What is the starting design, and how does it sit on its target? The target is the chi subunit of DNA polymerase III from Psychrobacter, part of the bacterial DNA replication machinery. The design is a 92-residue minibinder. Every structure and contact here is modelled, and every effect on binding is a computer's prediction, not a laboratory measurement.

The target's sequence is: MQVSFYLLNDNKAQDILGFVCQLTQKVLQQSSAPLAIVASDRDLLTQLDTLLWTQQADSFIPHQLMDNQEAPIPTEARQVPIAYLCQALPPEFQGLVLNLNDSPIGDTSTHPPQGISRILEIIRPDDNSVATGRDKYKHYQQQGATLEHFRL
The binder's starting sequence is: SFAEFLIQQIMRKIEANAKINPEEFDKVIDAIEKYLRLVFKFGPVNFDELIDALLEKLKDIDDDDDDDDDDKEKSEIMKKFLKSLIKILKKL

Predicted structure:
Amino acid sequence: MQVSFYLLNDNKAQDILGFVCQLTQKVLQQSSAPLAIVASDRDLLTQLDTLLWTQQADSFIPHQLMDNQEAPIPTEARQVPIAYLCQALPPEFQGLVLNLNDSPIGDTSTHPPQGISRILEIIRPDDNSVATGRDKYKHYQQQGATLEHFRL
Amino acid sequence: SFAEFLIQQIMRKIEANAKINPEEFDKVIDAIEKYLRLVFKFGPVNFDELIDALLEKLKDIDDDDDDDDDDKEKSEIMKKFLKSLIKILKKL
């Protein structure tokens, strides 16, 4: 399992949802697997649902805002690059995860989550986000993940 | 079906960009084409099935085209998108 940390500069941090849309497009263009975008804040997911259609005319990012967090992904869609906007990972989800929460994915487990090939983490330049990012890095490192980072 | 899901996603993209300059029309079409080429390599989509579903949607829009002026203008833009997309898919 790979974990990629995206360290935003001040300009990108002022439009984090815009960055999320651009990152989602880039990831799905290179993937045959679905992406789960995870945030406990449903208002943020609702805004992102609209922005994925409207932010760029030159993007087409099929996505679905999940209403039932206990429902699994439809079988025919499990191997297709679709973004699922989720408050929690769907049951038995396999694919990529973009984490918008402060806690790491699978924060109560000592084992890497099964079926997840890549986790994407966004780190803002403020001290709280940097501190949270260090805690996530240690968590994923203890799980044996391959870690990388990108300064933007 | 997955084709029906894709048609719904295409319709949502087009509706969200319904007031488009001609330059942005081509950008939307190119973006949809790029995604369809990707899923053709990996997914369960047969382009003939997708073309048939687009033609059926185009027929449904023609049958509903008698409402008010705002709905008529939106329907004409949608038909233009669907016709252009069908033309591109037939060349793939």

Helices 1 and 2 of the binder carry nearly all of the modelled interface. On helix 1, F2 and F5 meet the target's V80 and I82, Q9 lies against W53, F60 and P62, and K13 hydrogen-bonds through its side chain to the backbone of W53, Q56 and S59. In the loop that follows, the side chain of N17 bonds to W53's backbone. On helix 2, I32 and Y35 meet F60, Y35 also reaches P62 and P81, and F42 rests on S32 at the far end.

What happens if N17Q, I32V and F42G are made together? The step is predicted to be harmless, with no real gain, so the incumbent stays. Q17 gives up the hydrogen bond to the target's W53 backbone and rests on A57 instead. V32 still covers F60, probably because it is also greasy, while G42 has no side chain to touch S32.

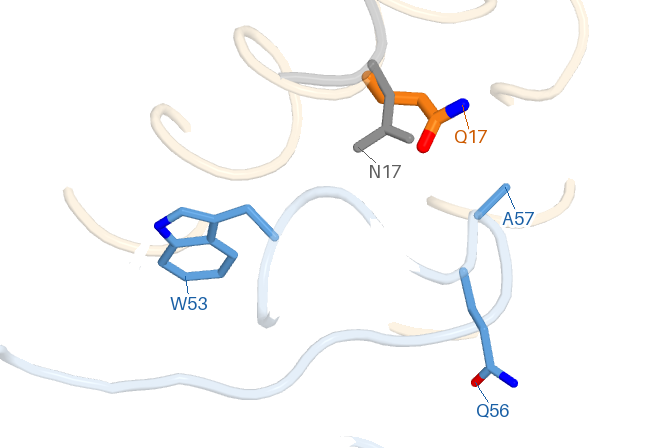
Close-up of N17Q, old side chain gray and new one orange, with the target's W53, Q56 and A57 in blue. Throughout, dashed lines are the polar contacts of just the one model drawn; only those that persist from model to model count as bonds in the text.

What do P44R, in the loop after helix 2, and L85I, on helix 4, do together? This pair is predicted to be helpful, and it becomes the new incumbent. P44 only grazes the target's E76 and V80. R44 lies against Q79 and V80 and hydrogen-bonds to Q79's backbone, a bond that proline's side chain cannot make. Residue 85 has no steady target contact before or after, so the interface points to R44, though the two were not tested apart.

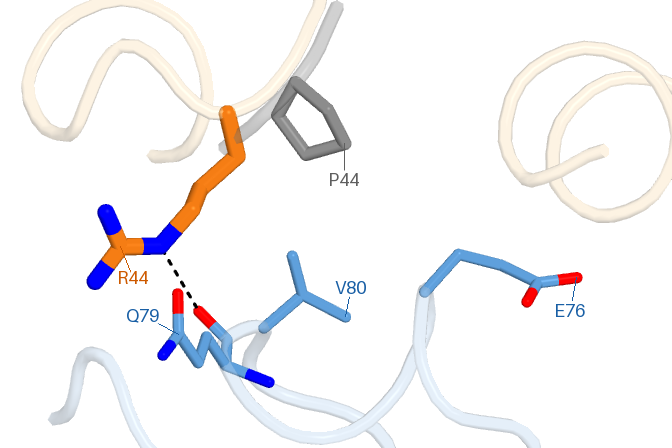
Close-up of P44R, with the target's E76, Q79 and V80.

How does the new incumbent take N17Q, E24Q and I32D? Very badly: the step is predicted to be strongly harmful and is dropped. The model finds no trustworthy placement, so there are no new contacts to read. In the incumbent, I32 covers the target's F60, and a charged aspartate is likely a poor partner for that ring. N17Q was harmless in other company, which makes it a less likely culprit, but E24Q is not cleared.

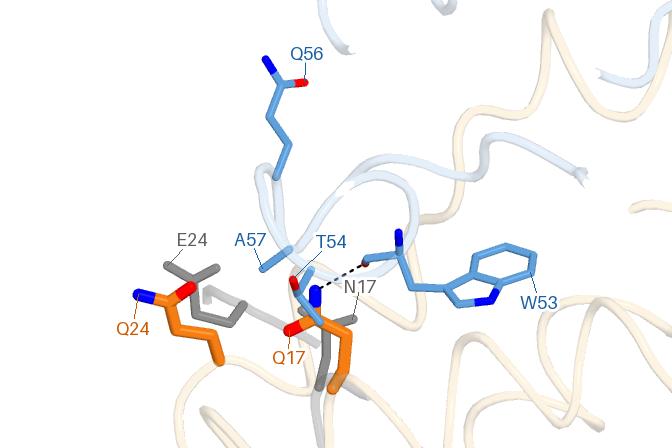
Close-up of N17Q and E24Q, with the target's W53, T54, Q56 and A57.

Can helices 1 and 2 accept I10N, L38I and F42N? Yes, the trio is predicted to be harmless, but it brings no gain and is not carried forward. N10 merely brushes the target's F60, where I10 sat firmly. I38 keeps Q29 and adds S32 and P81, and N42 swaps its packing on S31 and S32 for hydrogen bonds to the backbone of S32 and Q79. New contacts may be offsetting lost ones.

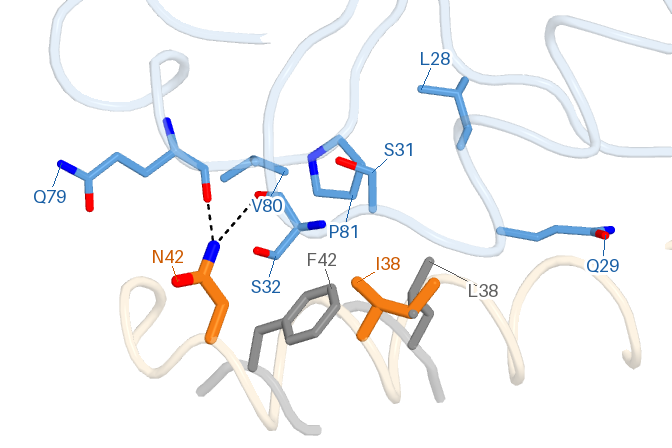
Close-up of L38I and F42N, with the target's L28, Q29, S31, S32, Q79, V80 and P81.

What follows from F5R, K13S and Y35D? A strongly harmful result is predicted, and the incumbent stands. No reliable pose survives. The three old side chains matter on paper: F5 covers the target's I82, K13 bonds to three backbone positions, and Y35 spans F60, P62 and P81. Serine is probably too short to replace lysine's reach, but the step cannot divide the blame.

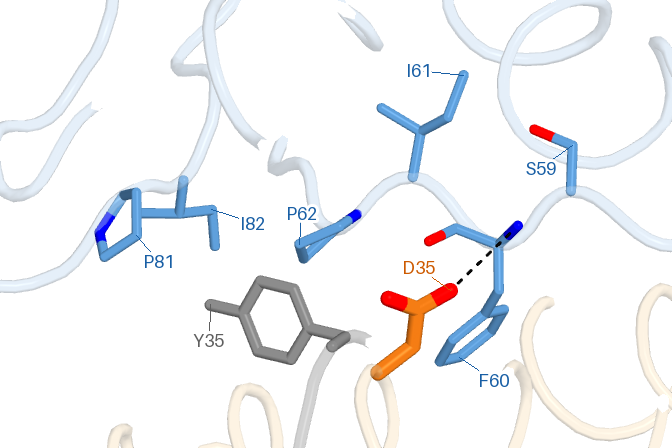
Close-up of Y35D, with the target's S59, F60, I61, P62, P81 and I82.

And S1K, L6V and V28L? Predicted to be harmless, this step leaves the incumbent in place. K1 grazes the target's E76 just as S1 did. V6 loses the contact with F60 that L6 had, perhaps because it is smaller, while L28 moves from brushing A57 to resting on D58. All three changes sit toward the edge of what the interface seems to need.

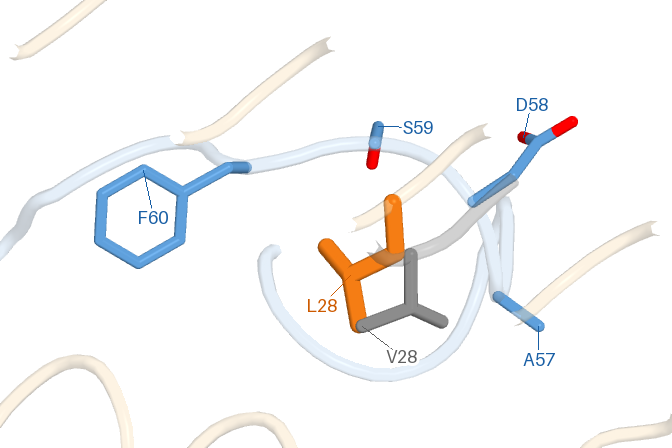
Close-up of V28L, with the target's A57, D58, S59 and F60.

Does the interface tolerate K13R, Y35K and F42Y? No, the combination is predicted to be strongly harmful, and it is set aside. Yet many contacts remain: R13 still bonds to the target's backbone, K35 still touches F60 and P62 and bonds to P81's backbone, and Y42 still meets S32. What goes missing includes Y35's packing on P81 and N17's bond to W53. These changes look too modest to explain so large a drop.

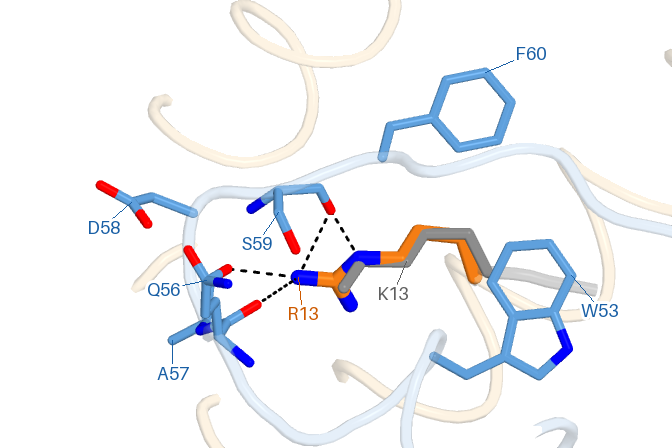
Close-up of K13R, with the target's W53, Q56, A57, D58, S59 and F60.

What about D48N on helix 3 and I88Y on helix 4? The pair is predicted to be harmless, and the incumbent is kept. Neither position has a steady contact with the target, before or after, so little change at the interface is to be expected.

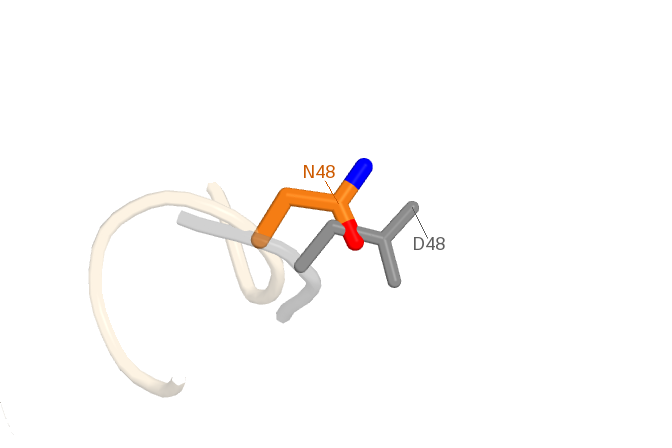
Close-up of D48N, where no target residue is close enough to be drawn.

What do A16I, at the end of helix 1, and N17R, in the loop beside it, change? Nothing much: they are predicted to be harmless, and the incumbent remains. I16 stays against the target's W53, as A16 did. R17 trades the bond to W53's backbone for one to Q56's and also lies along A57. The longer side chain seems able to find a substitute partner nearby.

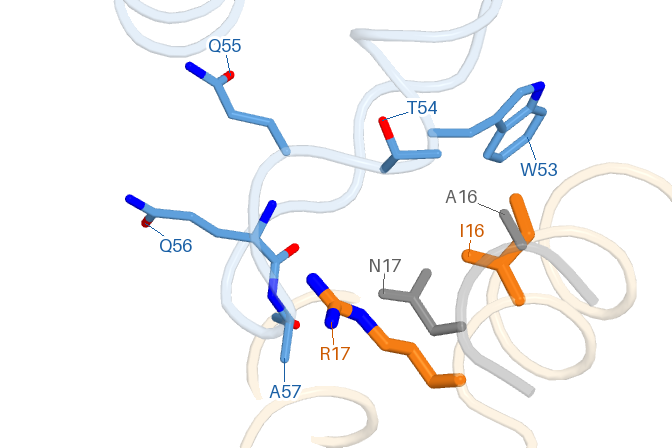
Close-up of N17R and A16I, with the target's W53, T54, Q55, Q56 and A57.

Does helix 1 accept F2W and R12N? It does, in that the step is predicted to be harmless, but the incumbent is not displaced. W2 leaves the target's E76 and V80 for Q79, and N12 keeps R12's contact with W53. Tryptophan is still large and aromatic, which may be why the position copes.

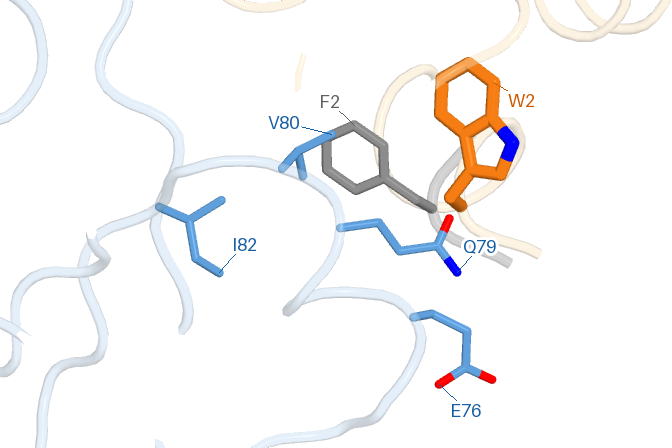
Close-up of F2W, with the target's E76, Q79, V80 and I82.

What do E24D and F42W do on helix 2? They too are predicted to be harmless, and neither is carried forward. D24 settles on the target's A57, which E24 only skimmed. W42 keeps S32 but lets go of S31, so its extra bulk brings no extra contact.

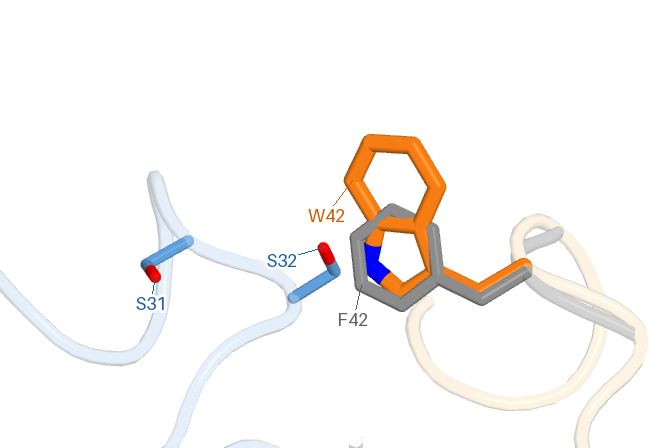
Close-up of F42W, with the target's S31 and S32.

How do Q9N, F42G and I85L fare? The step is predicted to be harmful, though not drastically, and the incumbent stays. N9 retains every listed contact of Q9: W53, F60, P62 and the bond to H63's backbone. G42 loses the serines, but F42G was harmless in an earlier mixture, and residue 85 touches nothing on the target. The contacts do not account for the loss.

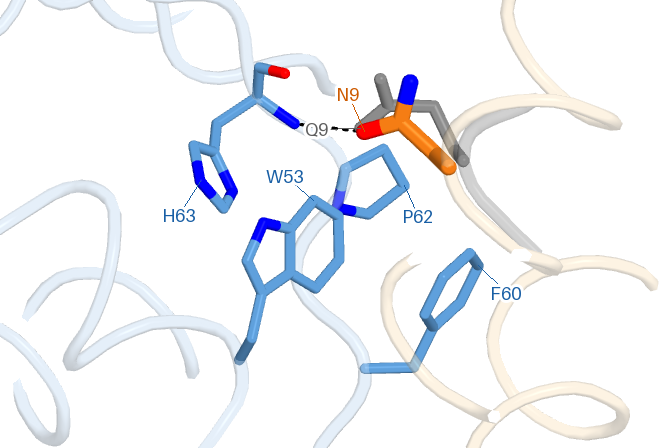
Close-up of Q9N, with the target's W53, F60, P62 and H63.

What if F2N, I10E and L38F are combined? That is predicted to be strongly harmful, and the incumbent holds. The model gives no dependable pose. F2 had covered the target's E76 and V80, I10 had covered F60, and L38 had met Q29. A charged glutamate facing F60 is a plausible problem, since uncharged N10 was harmless in another mixture, but F2N and L38F may share the blame.

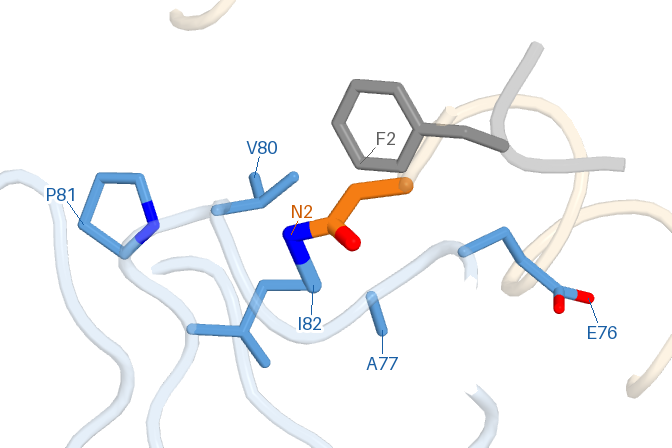
Close-up of F2N, with the target's E76, A77, V80, P81 and I82.

Can I10R and Y35K work side by side? They are predicted to be strongly harmful, and neither is kept. Again, no placement can be trusted. Both put a positive charge where the incumbent sets a greasy or aromatic side chain against the target's F60, a likely mismatch, though which one does more damage is unknown.

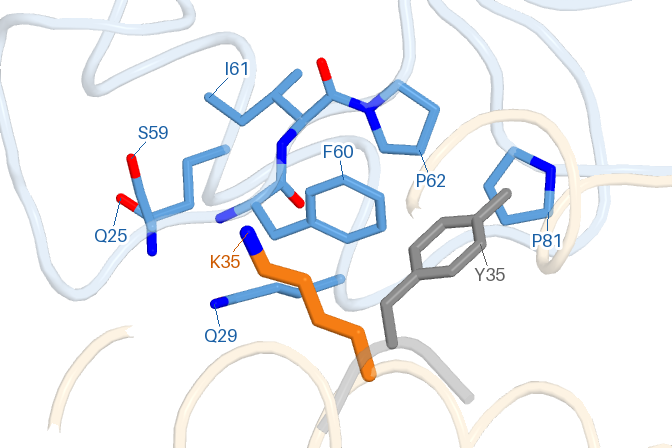
Close-up of Y35K, laid onto the earlier design's pose, with the target's Q25, Q29, S59, F60, I61, P62 and P81.

What do E24A, Y35F and F42L do together on helix 2? They are predicted to be helpful, and the trio becomes the new incumbent. F35 gives up Y35's bond to P81's backbone and its contact with F60, but rests on P62, P81 and I82. L42 keeps S32. A24 now touches the target's D58, and K27 forms a salt bridge with it; removing E24's negative charge from this area may help. No single replacement can claim the gain.

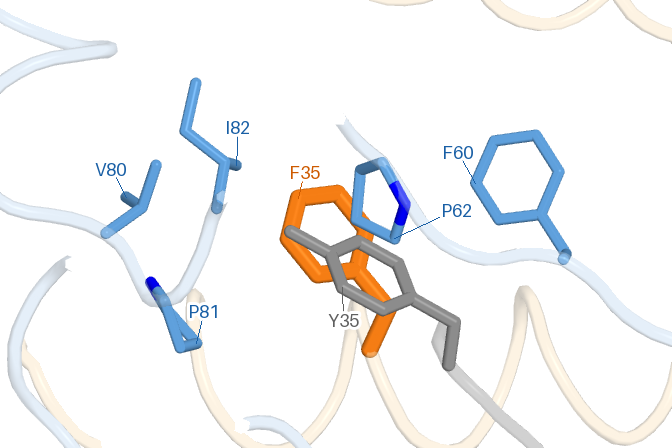
Close-up of Y35F, with the target's F60, P62, V80, P81 and I82.

Is lysine as good as arginine, in R12K and R44K? Not by this prediction: the step is harmful, and the incumbent stays. K12 still lies on the target's W53. K44 keeps its bond to Q79's side chain but loses the one to Q79's backbone, perhaps because lysine has fewer groups to bond with. K27's salt bridge with D58 also disappears, so the cause is shared or uncertain.

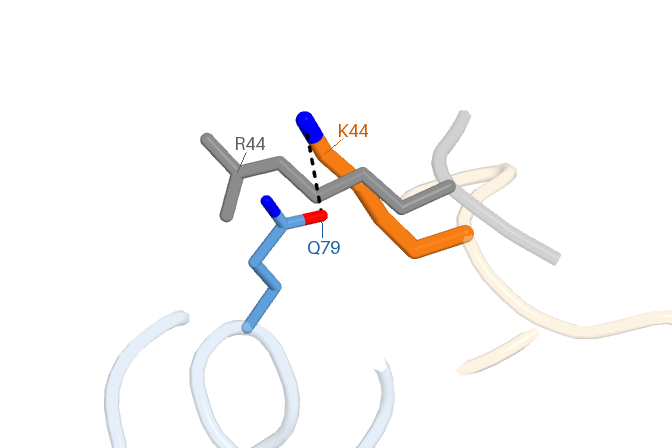
Close-up of R44K, with the target's Q79.

What happens with Q9F and N17M? The step is predicted to be harmful, and the incumbent is retained. F9 touches more of the target, namely W53, F60, P62, H63 and I82, but loses the bond to H63's backbone. M17 likewise loses N17's bond to W53's backbone and leans on A57. Neither new side chain can replace those bonds, which may outweigh the added greasy contact.

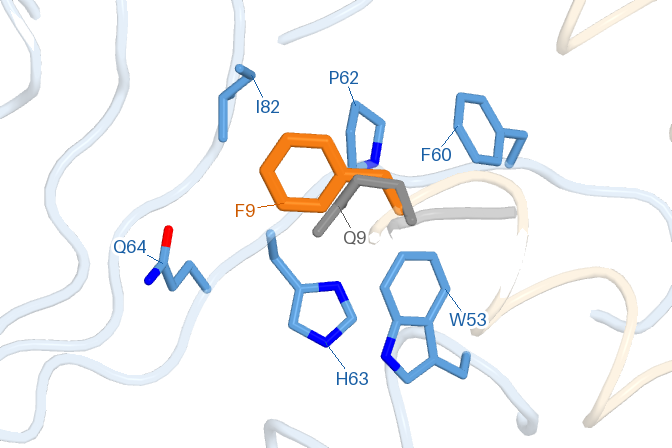
Close-up of Q9F, with the target's W53, F60, P62, H63, Q64 and I82.

Which design comes out on top? It is the starting design with P44R, L85I, E24A, Y35F and F42L, predicted to be far better than where it began, with a confident modelled interface.

The final sequence is: SFAEFLIQQIMRKIEANAKINPEAFDKVIDAIEKFLRLVFKLGRVNFDELIDALLEKLKDIDDDDDDDDDDKEKSEIMKKFLKSIIKILKKL

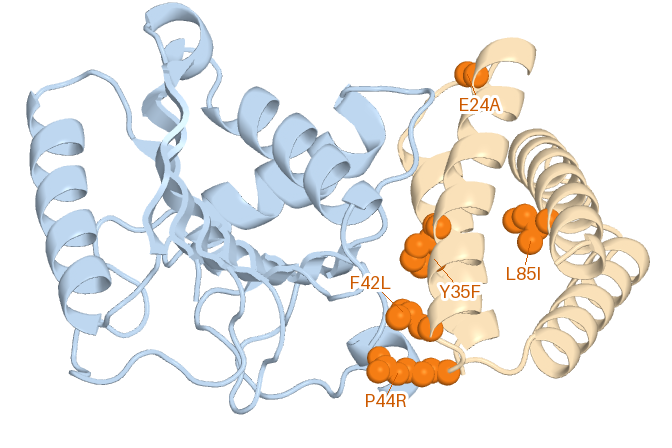
The whole final complex, target pale blue and binder pale orange, with the side chains that differ from the start as orange spheres.

What, then, does this target want from a binder? The predictions favor a greasy face on helices 1 and 2, set against the target's F60, P62, V80, P81 and I82. At position 35 they favor an aromatic side chain: phenylalanine is in the best design, while every mixture with aspartate or lysine there fails badly. Positions 10 and 32 favor uncharged side chains facing F60. Valine is tolerated at 32 and even asparagine at 10, but mixtures that bring a charge to either do very poorly. Position 2 accepts phenylalanine or tryptophan; asparagine appears only in a failed mixture.

Around this face, polar side chains reach the target's backbone. K13 is best left alone, since both mixtures that change it fail, though never in isolation. Q9 also looks worth keeping, as neither asparagine nor phenylalanine comes through well in company. N17 is more forgiving: glutamine and arginine can each pass. At position 44, arginine beside Q79 looks better than proline, and probably better than lysine.

Position 42, by S32, is tolerant, and leucine is in the best design. Near D58, the predictions lean toward keeping K27 and having no negative charge at 24, though aspartate there was harmless. Above all, they advise against placing charge where the binder meets F60 and the prolines.